The surface this binder covers is a mostly greasy helical patch with a few polar residues along it. It belongs to a helix-turn-helix transcriptional regulator from Actinotignum urinale, and the chain used here may be only one domain of it. Proteins of this class commonly bind DNA.

Target sequence: MSAILTDDFKAKINSLGITQLAVAKMMGITPQQFNQIWNGNAQPSTTFIVKAIQAGLGENFSDIAEARAEESQQQK

Starting binder, a 78-residue minibinder: SSEEEAEEIKEKIAEKMEKILREEGNDKEFLKGIFEIAARRVEELLEEGTPESFEIINAILKYLVKLLKRIEELEAEA

Computed backbone of the complex, before any changes:
């Protein structure tokens, strides 16, 4: 099973009107790690979710990420 | 009931985490170890994927935020 960022979380980030670099700095992670997770090339770790909550970008796990069965995440 | 069991687990987590912060809150390396253990438990609960497991996950996350904040404070004081 894998996890991905929710559409609601991505929409929230986009609504801030700031760069992904700035969001990564807010969260205290590298821009490279943020970009990997954003594009679905890496899973959001528990640490990522904790840092997002700490930065005020969500309150609960489901505000930030959702678990996906590998089957439902398969490329077409 | 599974809802009552989840509430008991959440209360137990809160008690343990509050005790850790109260009694070991100045031991940075210990708190880092606790963070890693608790983060692993979140990952294990994600594999279950039930509503009850997410209730427990959210309770753990609340305390991981507190742990991370405390760890960062100790690092800044070093």
């Amino acid at each position: 099973m894998s996890a991905i960022l929710t559409d609601d979380f991505k929409a929230k980030i986009n609504s801030l009107g700031i760069t992904q670099l700035a969001v990564a700095k807010m969260m205290g992670i590298t821009p490279q790690q943020f970009n990997q997770i954003w594009n679905g090339n890496a899973q959001p770790s528990t640490t990522f979710i904790v840092k997002a909550i700490q930065a005020g970008l969500g309150e609960n796990f489901s505000d930030i990420a959702e678990a996906r069965a590998e089957e439902s995440q398969q490329q077409k | 009931s599974s809802e009552e069991e989840a509430e008991e687990i959440k209360e137990k987590i809160a008690e343990k985490m509050e005790k850790i912060l109260r009694e070991e809150g100045n031991d940075k390396e210990f708190l880092k170890g606790i963070f890693e253990i608790a983060a692993r438990r979140v990952e294990e609960l994600l594999e279950e994927g039930t509503p009850e497991s997410f209730e427990i996950i959210n309770a753990i996350l609340k305390y991981l935020v507190k742990l991370l904040k405390r760890i960062e404070e100790l690092e800044a004081e070093a």

On the target, Thr46, Ile49, Val50, Lys51, Ile53 and Gln54 form one face, with Asn60 and Phe61 beside it. The binder covers them with two helices. Helix 2 brings Phe35, Ala39, Val42, Glu43 and Leu46; helix 3 brings Phe54, Ile57, Asn58, Leu61, Leu64, Val65, Leu68 and Glu72.

Structures and outcomes alike are computed, not measured: each effect reflects how favorably a structure prediction model rates the interface.

## Variant 1: Phe35Ile, Asn58Asp, Leu64Tyr

In the starting binder, Phe35 and Leu64 both rest against target Val50. Asn58 touches target Asn60, and its side chain hydrogen-bonds to the backbone of Phe61. The three mutations together are predicted to destabilize the complex severely. The model no longer settles on a placement, so no new contacts can be read, and the loss cannot be assigned to any one mutation. The parent sequence stays as it was.

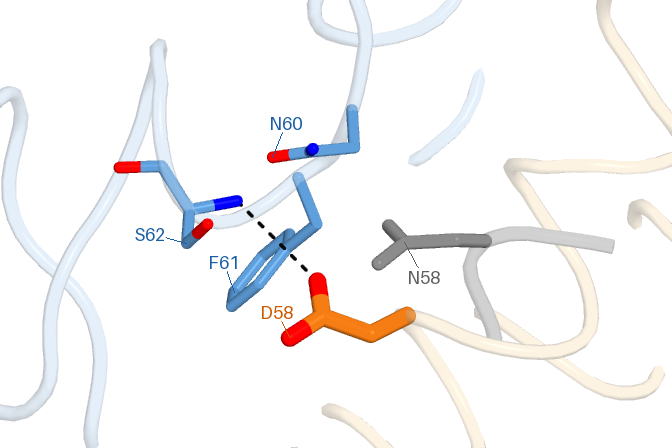
Close-up of Asn58Asp with target Asn60, Phe61 and Ser62; the old side chain is gray, the new one orange and the target blue. Here and below, any dashes link polar atoms that lie close in one sampled model; the discussion ignores those that don't recur across predictions.

## Variant 2: Asn58Gln

Asn58 is changed alone, putting its contact with target Asn60 and its hydrogen bond to the Phe61 backbone at stake. Glutamine carries the same amide on a longer side chain. The mutation is predicted to be very harmful, and the binder again has no reliable modelled placement. The extra length probably fits poorly here. The parent sequence is kept.

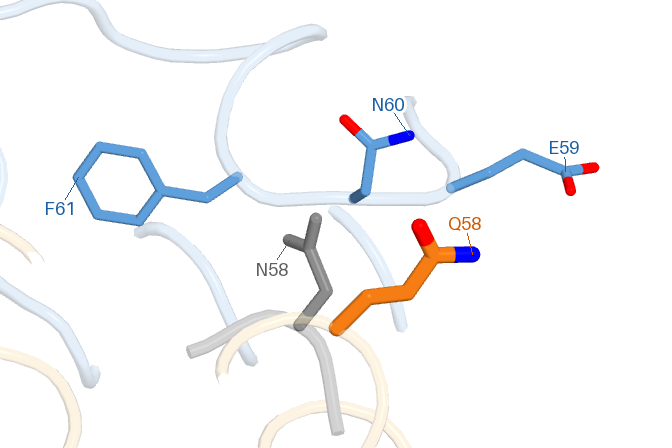
Close-up of Asn58Gln with target Glu59, Asn60 and Phe61.

## Variant 3: Leu61Ile

Leu61, on helix 3, nestles among target Ile49, Ile53 and Phe61. Isoleucine has the same number of carbons, but branches closer to the backbone. In silico, the variant underperforms the parent sequence, which is retained. Ile61 makes only loose contact with Thr46, Ile49, Val50 and Ile53, and Phe61 is no longer touched. Side-chain shape, rather than greasiness, is the likely problem.

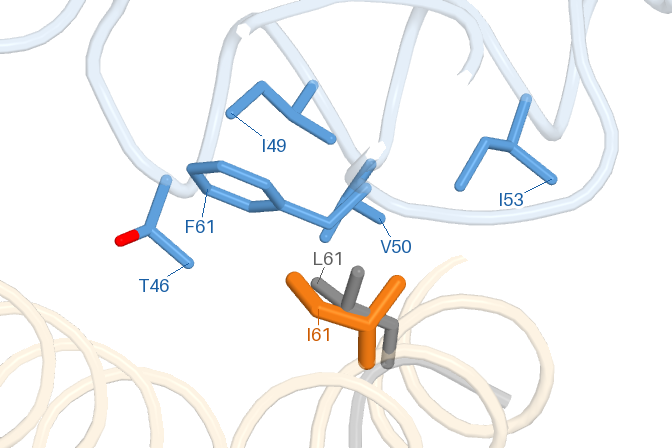
Close-up of Leu61Ile with target Thr46, Ile49, Val50, Ile53 and Phe61.

## Variant 4: Leu64Val

Leu64 lies against target Val50, and valine is a smaller hydrophobic replacement. The modelled interaction gets much weaker, and the parent sequence does not change. The binder's position is too uncertain to list contacts. A plausible reason is that valine fills less of the space beside Val50.

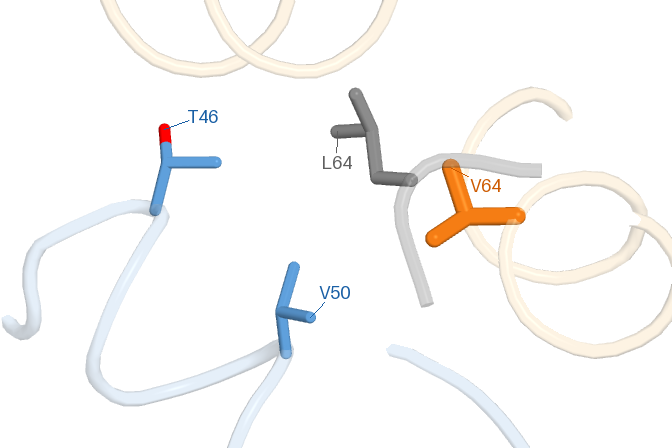
Close-up of Leu64Val with target Thr46 and Val50.

## Variant 5: Val65Ser

Val65 makes hydrophobic contact with target Ile53 and also touches Gln54. Serine is smaller and polar. This mutation is predicted to diminish binding strongly, so it is not carried forward. Ser65 keeps only a hydrogen bond made by its own backbone to Gln54, while binder Glu72 loses its hydrogen bond to that same residue. A polar side chain probably cannot replace valine's contact with Ile53.

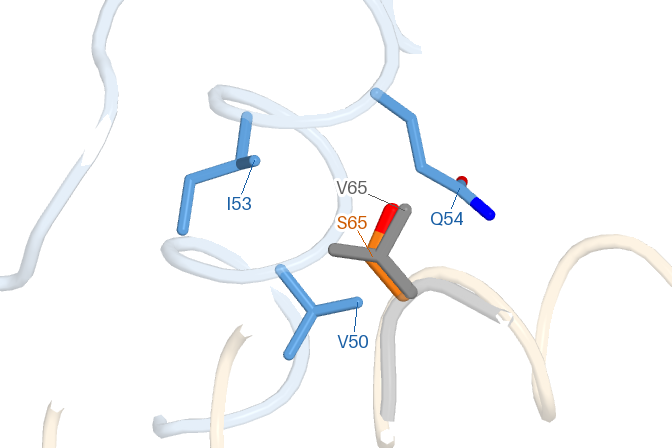
Close-up of Val65Ser with target Val50, Ile53 and Gln54.

## Variant 6: Lys69Asn

Lys69, near the end of the helix 3 contact surface, has only a loose contact with target Gln54. Asparagine is shorter and uncharged. The mutation is predicted to stabilize the complex, and Asn69 joins the parent sequence. It now hydrogen-bonds to Gln54, a sensible pairing of two polar amide side chains that may account for the gain.

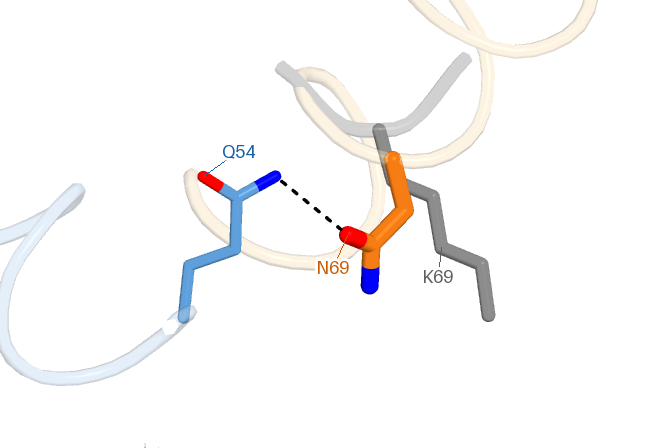
Close-up of Lys69Asn with target Gln54.

## Variant 7: Glu44Arg, Leu46Val, Ala78Met

Of these three positions, only Leu46 meets the target, resting on Phe61. Glu44 and Ala78 have no steady target contact. The combination outperforms its parent in silico, and all three mutations are carried forward. Val46 touches both Met1 and Phe61, and neighboring Glu43 also reaches Met1. The added contacts with Met1 may help, but the mutations were not separated; Arg44 and Met78 still touch nothing steadily.

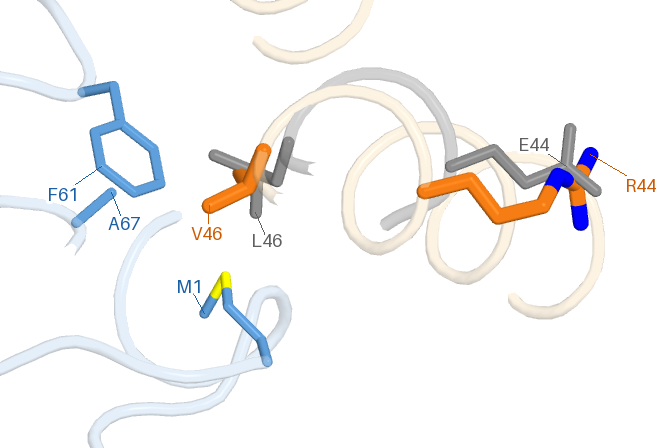
Close-up of Leu46Val and Glu44Arg with target Met1, Phe61 and Ala67.

## Variant 8: Phe35Tyr, Glu43Leu, Leu61Val

In the current parent sequence, Phe35 touches target Thr47 and Val50, Glu43 touches Met1, and Leu61 sits among Ile49, Ile53 and Phe61. The triple change is predicted to be harmful and is dropped. Tyr35 hydrogen-bonds to Thr47 but loses Val50, Leu43 has only a loose contact with Thr46, and Val61 keeps Phe61 alone. New contacts do appear elsewhere, including Val42 with Phe61 and Phe54 with Ala67. They seem not to offset the lost hydrophobic contact, though no single mutation can be blamed.

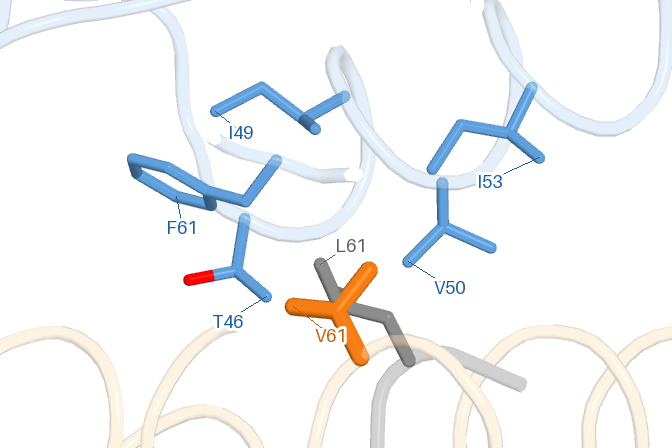
Close-up of Leu61Val with target Thr46, Ile49, Val50, Ile53 and Phe61.

## Variant 9: Phe35Leu, Val46Gln, Leu61Met

The same Phe35 and Leu61 contacts are in play, together with those of Val46 to target Met1 and Phe61. This variant is predicted to destabilize the complex by a wide margin, leaving the parent sequence in place. No dependable arrangement emerges from the model. Polar glutamine is a doubtful match for greasy Met1 and Phe61, but its share of the loss is unknown.

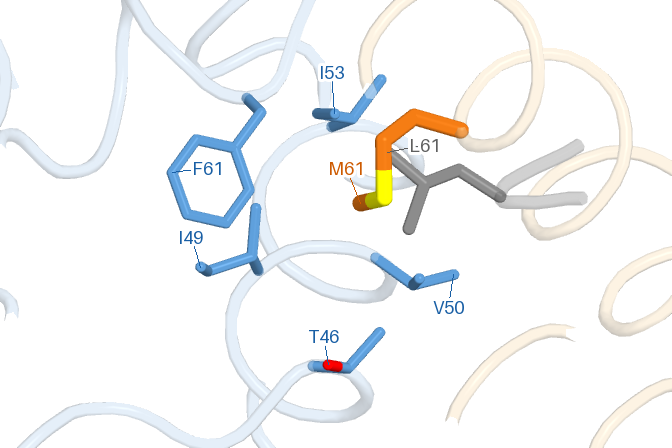
Close-up of Leu61Met with target Thr46, Ile49, Val50, Ile53 and Phe61.

## Variant 10: Ile37Lys, Ala38Tyr, Glu72Gln

Ile37 and Ala38 lie on helix 2 without steady target contact, while Glu72 hydrogen-bonds to target Gln54. Together the mutations are predicted to boost binding, and all three enter the parent sequence. Gln72 preserves the hydrogen bond without the negative charge; Lys37 and Tyr38 still do not meet the target steadily. These contacts do not explain the improvement.

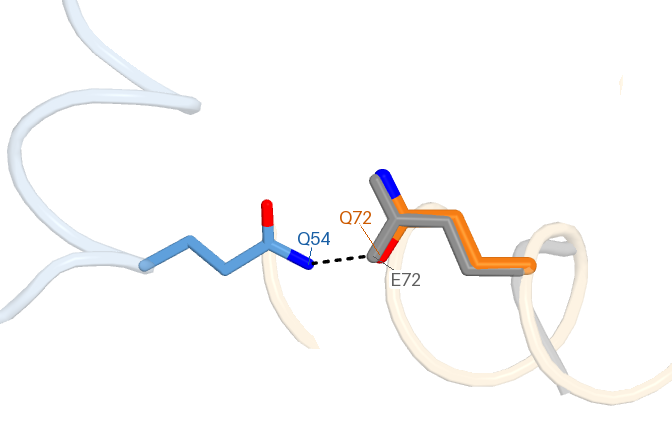
Close-up of Glu72Gln with target Gln54.

## Variant 11: Leu68Asp

Leu68 spans target Val50, Lys51 and Gln54. Aspartate swaps its greasy side chain for a shorter, negatively charged one. The modelled interaction gets weaker, and the parent sequence holds. Asp68 forms a salt bridge with Lys51 and a hydrogen bond with Gln54, yet loses Val50. The new polar contacts probably do not repay that hydrophobic loss.

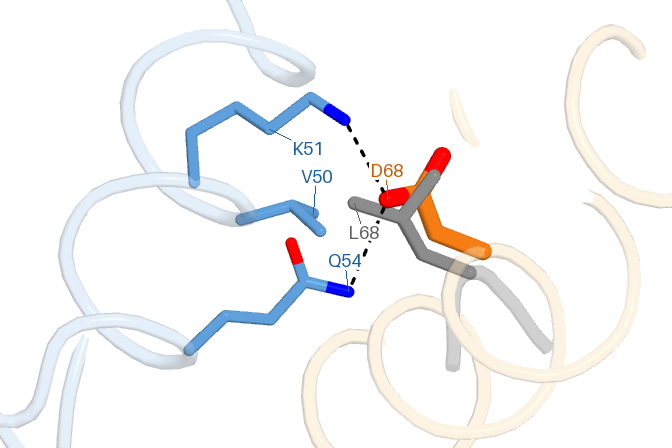
Close-up of Leu68Asp with target Val50, Lys51 and Gln54.

## Variant 12: Phe35Asp, Ala39Ser, Ile57Ala

Phe35 covers target Val50, Ala39 touches Thr46, and Ile57 rests on Phe61. The combined mutations are predicted to be severely harmful and are set aside. The model gives no trustworthy placement. Placing a charge at position 35 and trimming position 57 would both be expected to cost hydrophobic contact, but the effects cannot be separated.

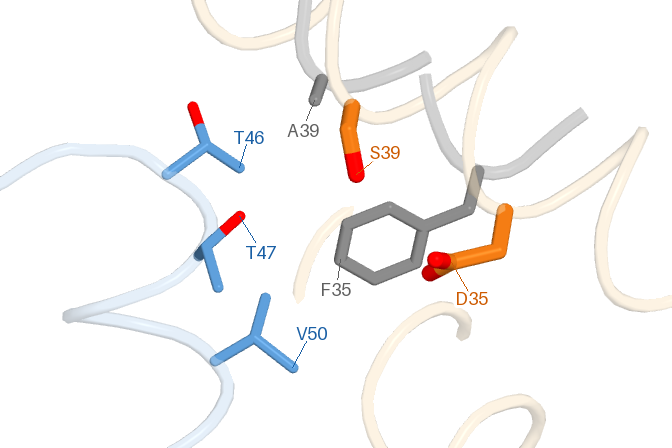
Close-up of Ala39Ser and Phe35Asp with target Thr46, Thr47 and Val50.

## Variant 13: Leu64Glu, Leu68Ile, Gln72Ser

Leu64 touches target Val50, Leu68 spans Val50, Lys51 and Gln54, and Gln72 hydrogen-bonds to Gln54. With all three changed, the variant underperforms in silico, and none is kept. Glu64 still meets Val50, and Ile68 retains Val50 and Lys51 but not Gln54. Ser72 has no steady contact, perhaps because it is too short. Glu43 also loses its hydrogen bond to Thr46, and Leu61 its contact with Ile49.

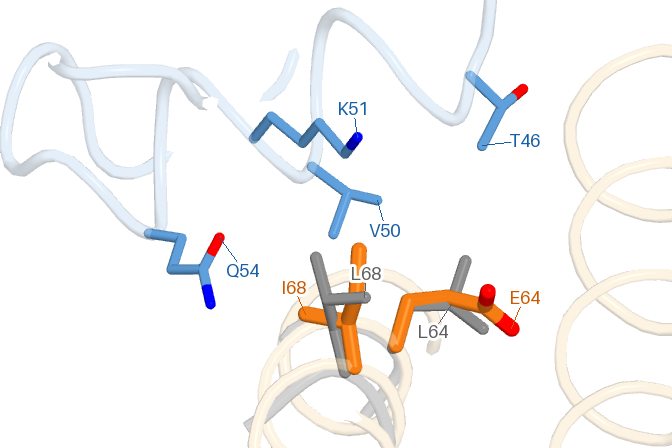
Close-up of Leu68Ile and Leu64Glu with target Thr46, Val50, Lys51 and Gln54.

## Variant 14: Glu47Gln, Leu61Ile, Val65Ser

Glu47 only grazes target Met1; Leu61 and Val65 make the hydrophobic contacts described earlier. The set is predicted to diminish binding greatly, and the parent sequence stands. Ile61 retains only Phe61, and Ser65 has just loose contacts with Val50, Ile53 and Gln54. Gln47 lightly touches Met1 and Ser2. Weakened greasy contact from helix 3 is the likeliest cause, in line with the single changes at positions 61 and 65.

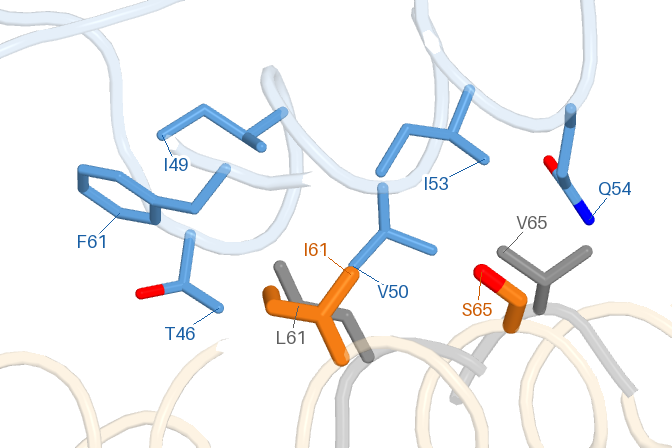
Close-up of Leu61Ile and Val65Ser with target Thr46, Ile49, Val50, Ile53, Gln54 and Phe61.

## Variant 15: Phe35Met, Ala39Tyr, Leu64Met

Phe35 and Leu64 both cover target Val50, while Ala39 touches Thr46. The three mutations are predicted to be very harmful, so the parent sequence is unchanged. Met35 loses steady contact, Tyr39 stays on Thr46, and Met64 reaches both Thr46 and Val50. Leu68, although unchanged, also leaves Val50. Poorer cover of Val50 may contribute, but the mutations remain entangled.

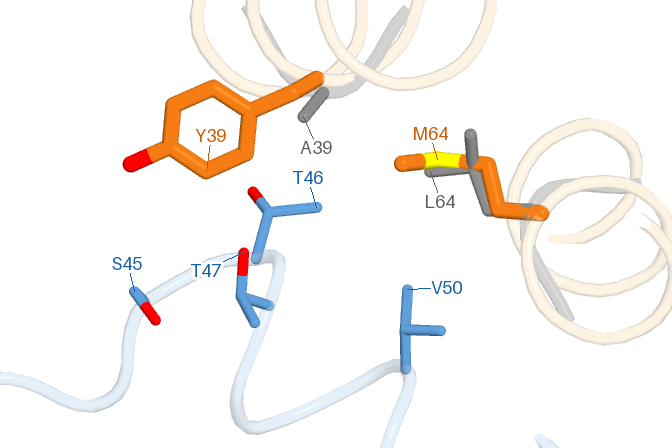
Close-up of Leu64Met and Ala39Tyr with target Ser45, Thr46, Thr47 and Val50.

## Variant 16: Asn58Asp

This mutation from the first variant now stands alone, in the improved parent sequence. Asn58 still touches target Asn60 and hydrogen-bonds to the Phe61 backbone. The change is predicted to be harmless, with no clear gain, and is not adopted. Asp58 keeps both contacts, as its similar size and polarity would suggest.

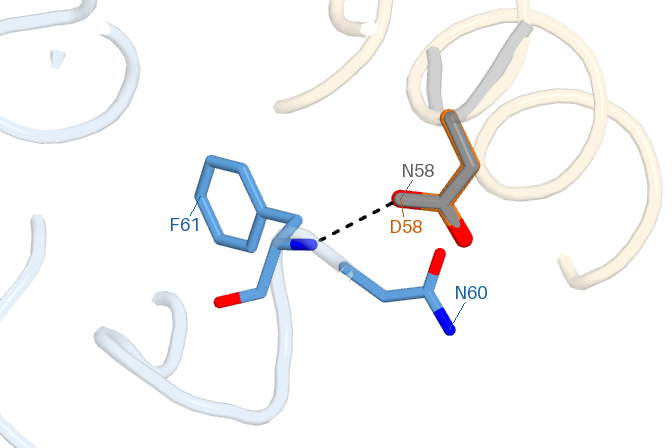
Close-up of Asn58Asp with target Asn60 and Phe61.

## Variant 17: Val46Phe

Val46 touches target Met1 and Phe61, and phenylalanine offers a larger, aromatic surface. The modelled interaction stays about as strong, so Val46 remains. Phe46 touches Met1, Ser2, Ala3, Phe61, Glu66 and Ala67. The contacts do not show why this wider reach brings no predicted gain.

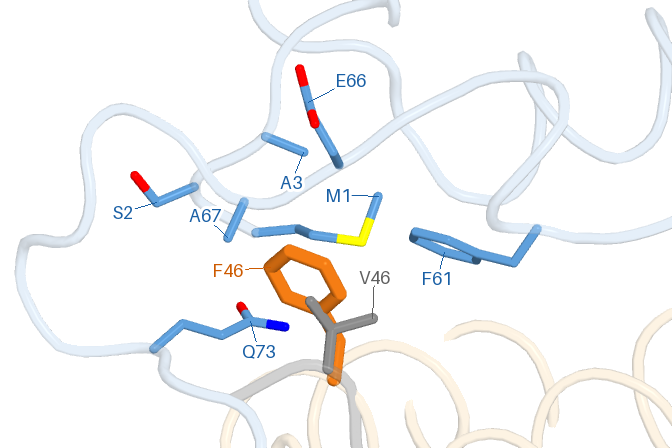
Close-up of Val46Phe with target Met1, Ser2, Ala3, Phe61, Glu66, Ala67 and Gln73.

## Variant 18: Phe35Ile, Glu43Tyr, Leu61Ala

Phe35 covers target Val50, Glu43 hydrogen-bonds to Thr46, and Leu61 sits among Ile49, Ile53 and Phe61. The trio is predicted to destabilize the complex heavily and is rejected. Tyr43 gains contacts with Ala3, Ser45 and Thr46 and a hydrogen bond to the Pro44 backbone. However, Ile35 has no steady contact, and Ala61 keeps only Phe61. Lost greasy contact at positions 35 and 61 probably outweighs those gains.

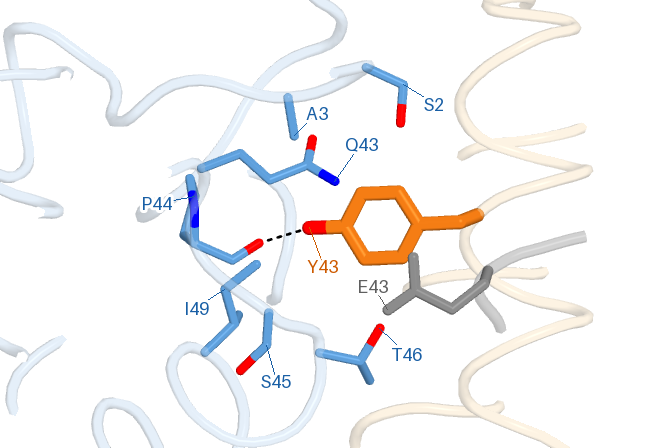
Close-up of Glu43Tyr with target Ser2, Ala3, Gln43, Pro44, Ser45, Thr46 and Ile49.

## The resulting binder

The best sequence is the parent left after variant 10. It carries Lys69Asn, Glu44Arg, Leu46Val, Ala78Met, Ile37Lys, Ala38Tyr and Glu72Gln, and is predicted to bind far better than the starting binder.

Final binder: SSEEEAEEIKEKIAEKMEKILREEGNDKEFLKGIFEKYARRVERLVEEGTPESFEIINAILKYLVKLLNRIQELEAEM

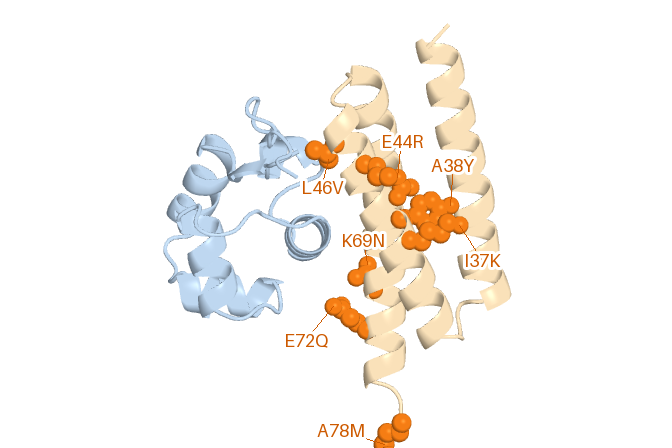
The whole final complex, with the target in pale blue, the binder in pale orange and the side chains that differ from the start as orange spheres.

## What this target wants from a binder

The predictions favor a well-fitted hydrophobic ridge on helix 3. Leucine suits positions 61, 64 and 68, and valine suits 65, against target Ile49, Val50, Ile53 and Phe61. Single changes to isoleucine at 61, valine at 64, serine at 65 and aspartate at 68 all weaken the modelled interaction.

On helix 2, Phe35 appears to be worth keeping against Val50, though every replacement was tested alongside other mutations. Position 46 accepts valine or phenylalanine near Met1 and Phe61; glutamine appears only in a losing combination. Ala39, Glu43 and Ile57 are also best left alone, with the same doubt.

Polar side chains help where they meet polar partners. Asn69 is favored beside Gln54, and glutamine at 72 keeps a hydrogen bond there. Position 58 tolerates asparagine or aspartate near Asn60 and Phe61, but not the longer glutamine. The main things to avoid are polar replacements in the greasy ridge and changes of side-chain size or shape where the fit is already close.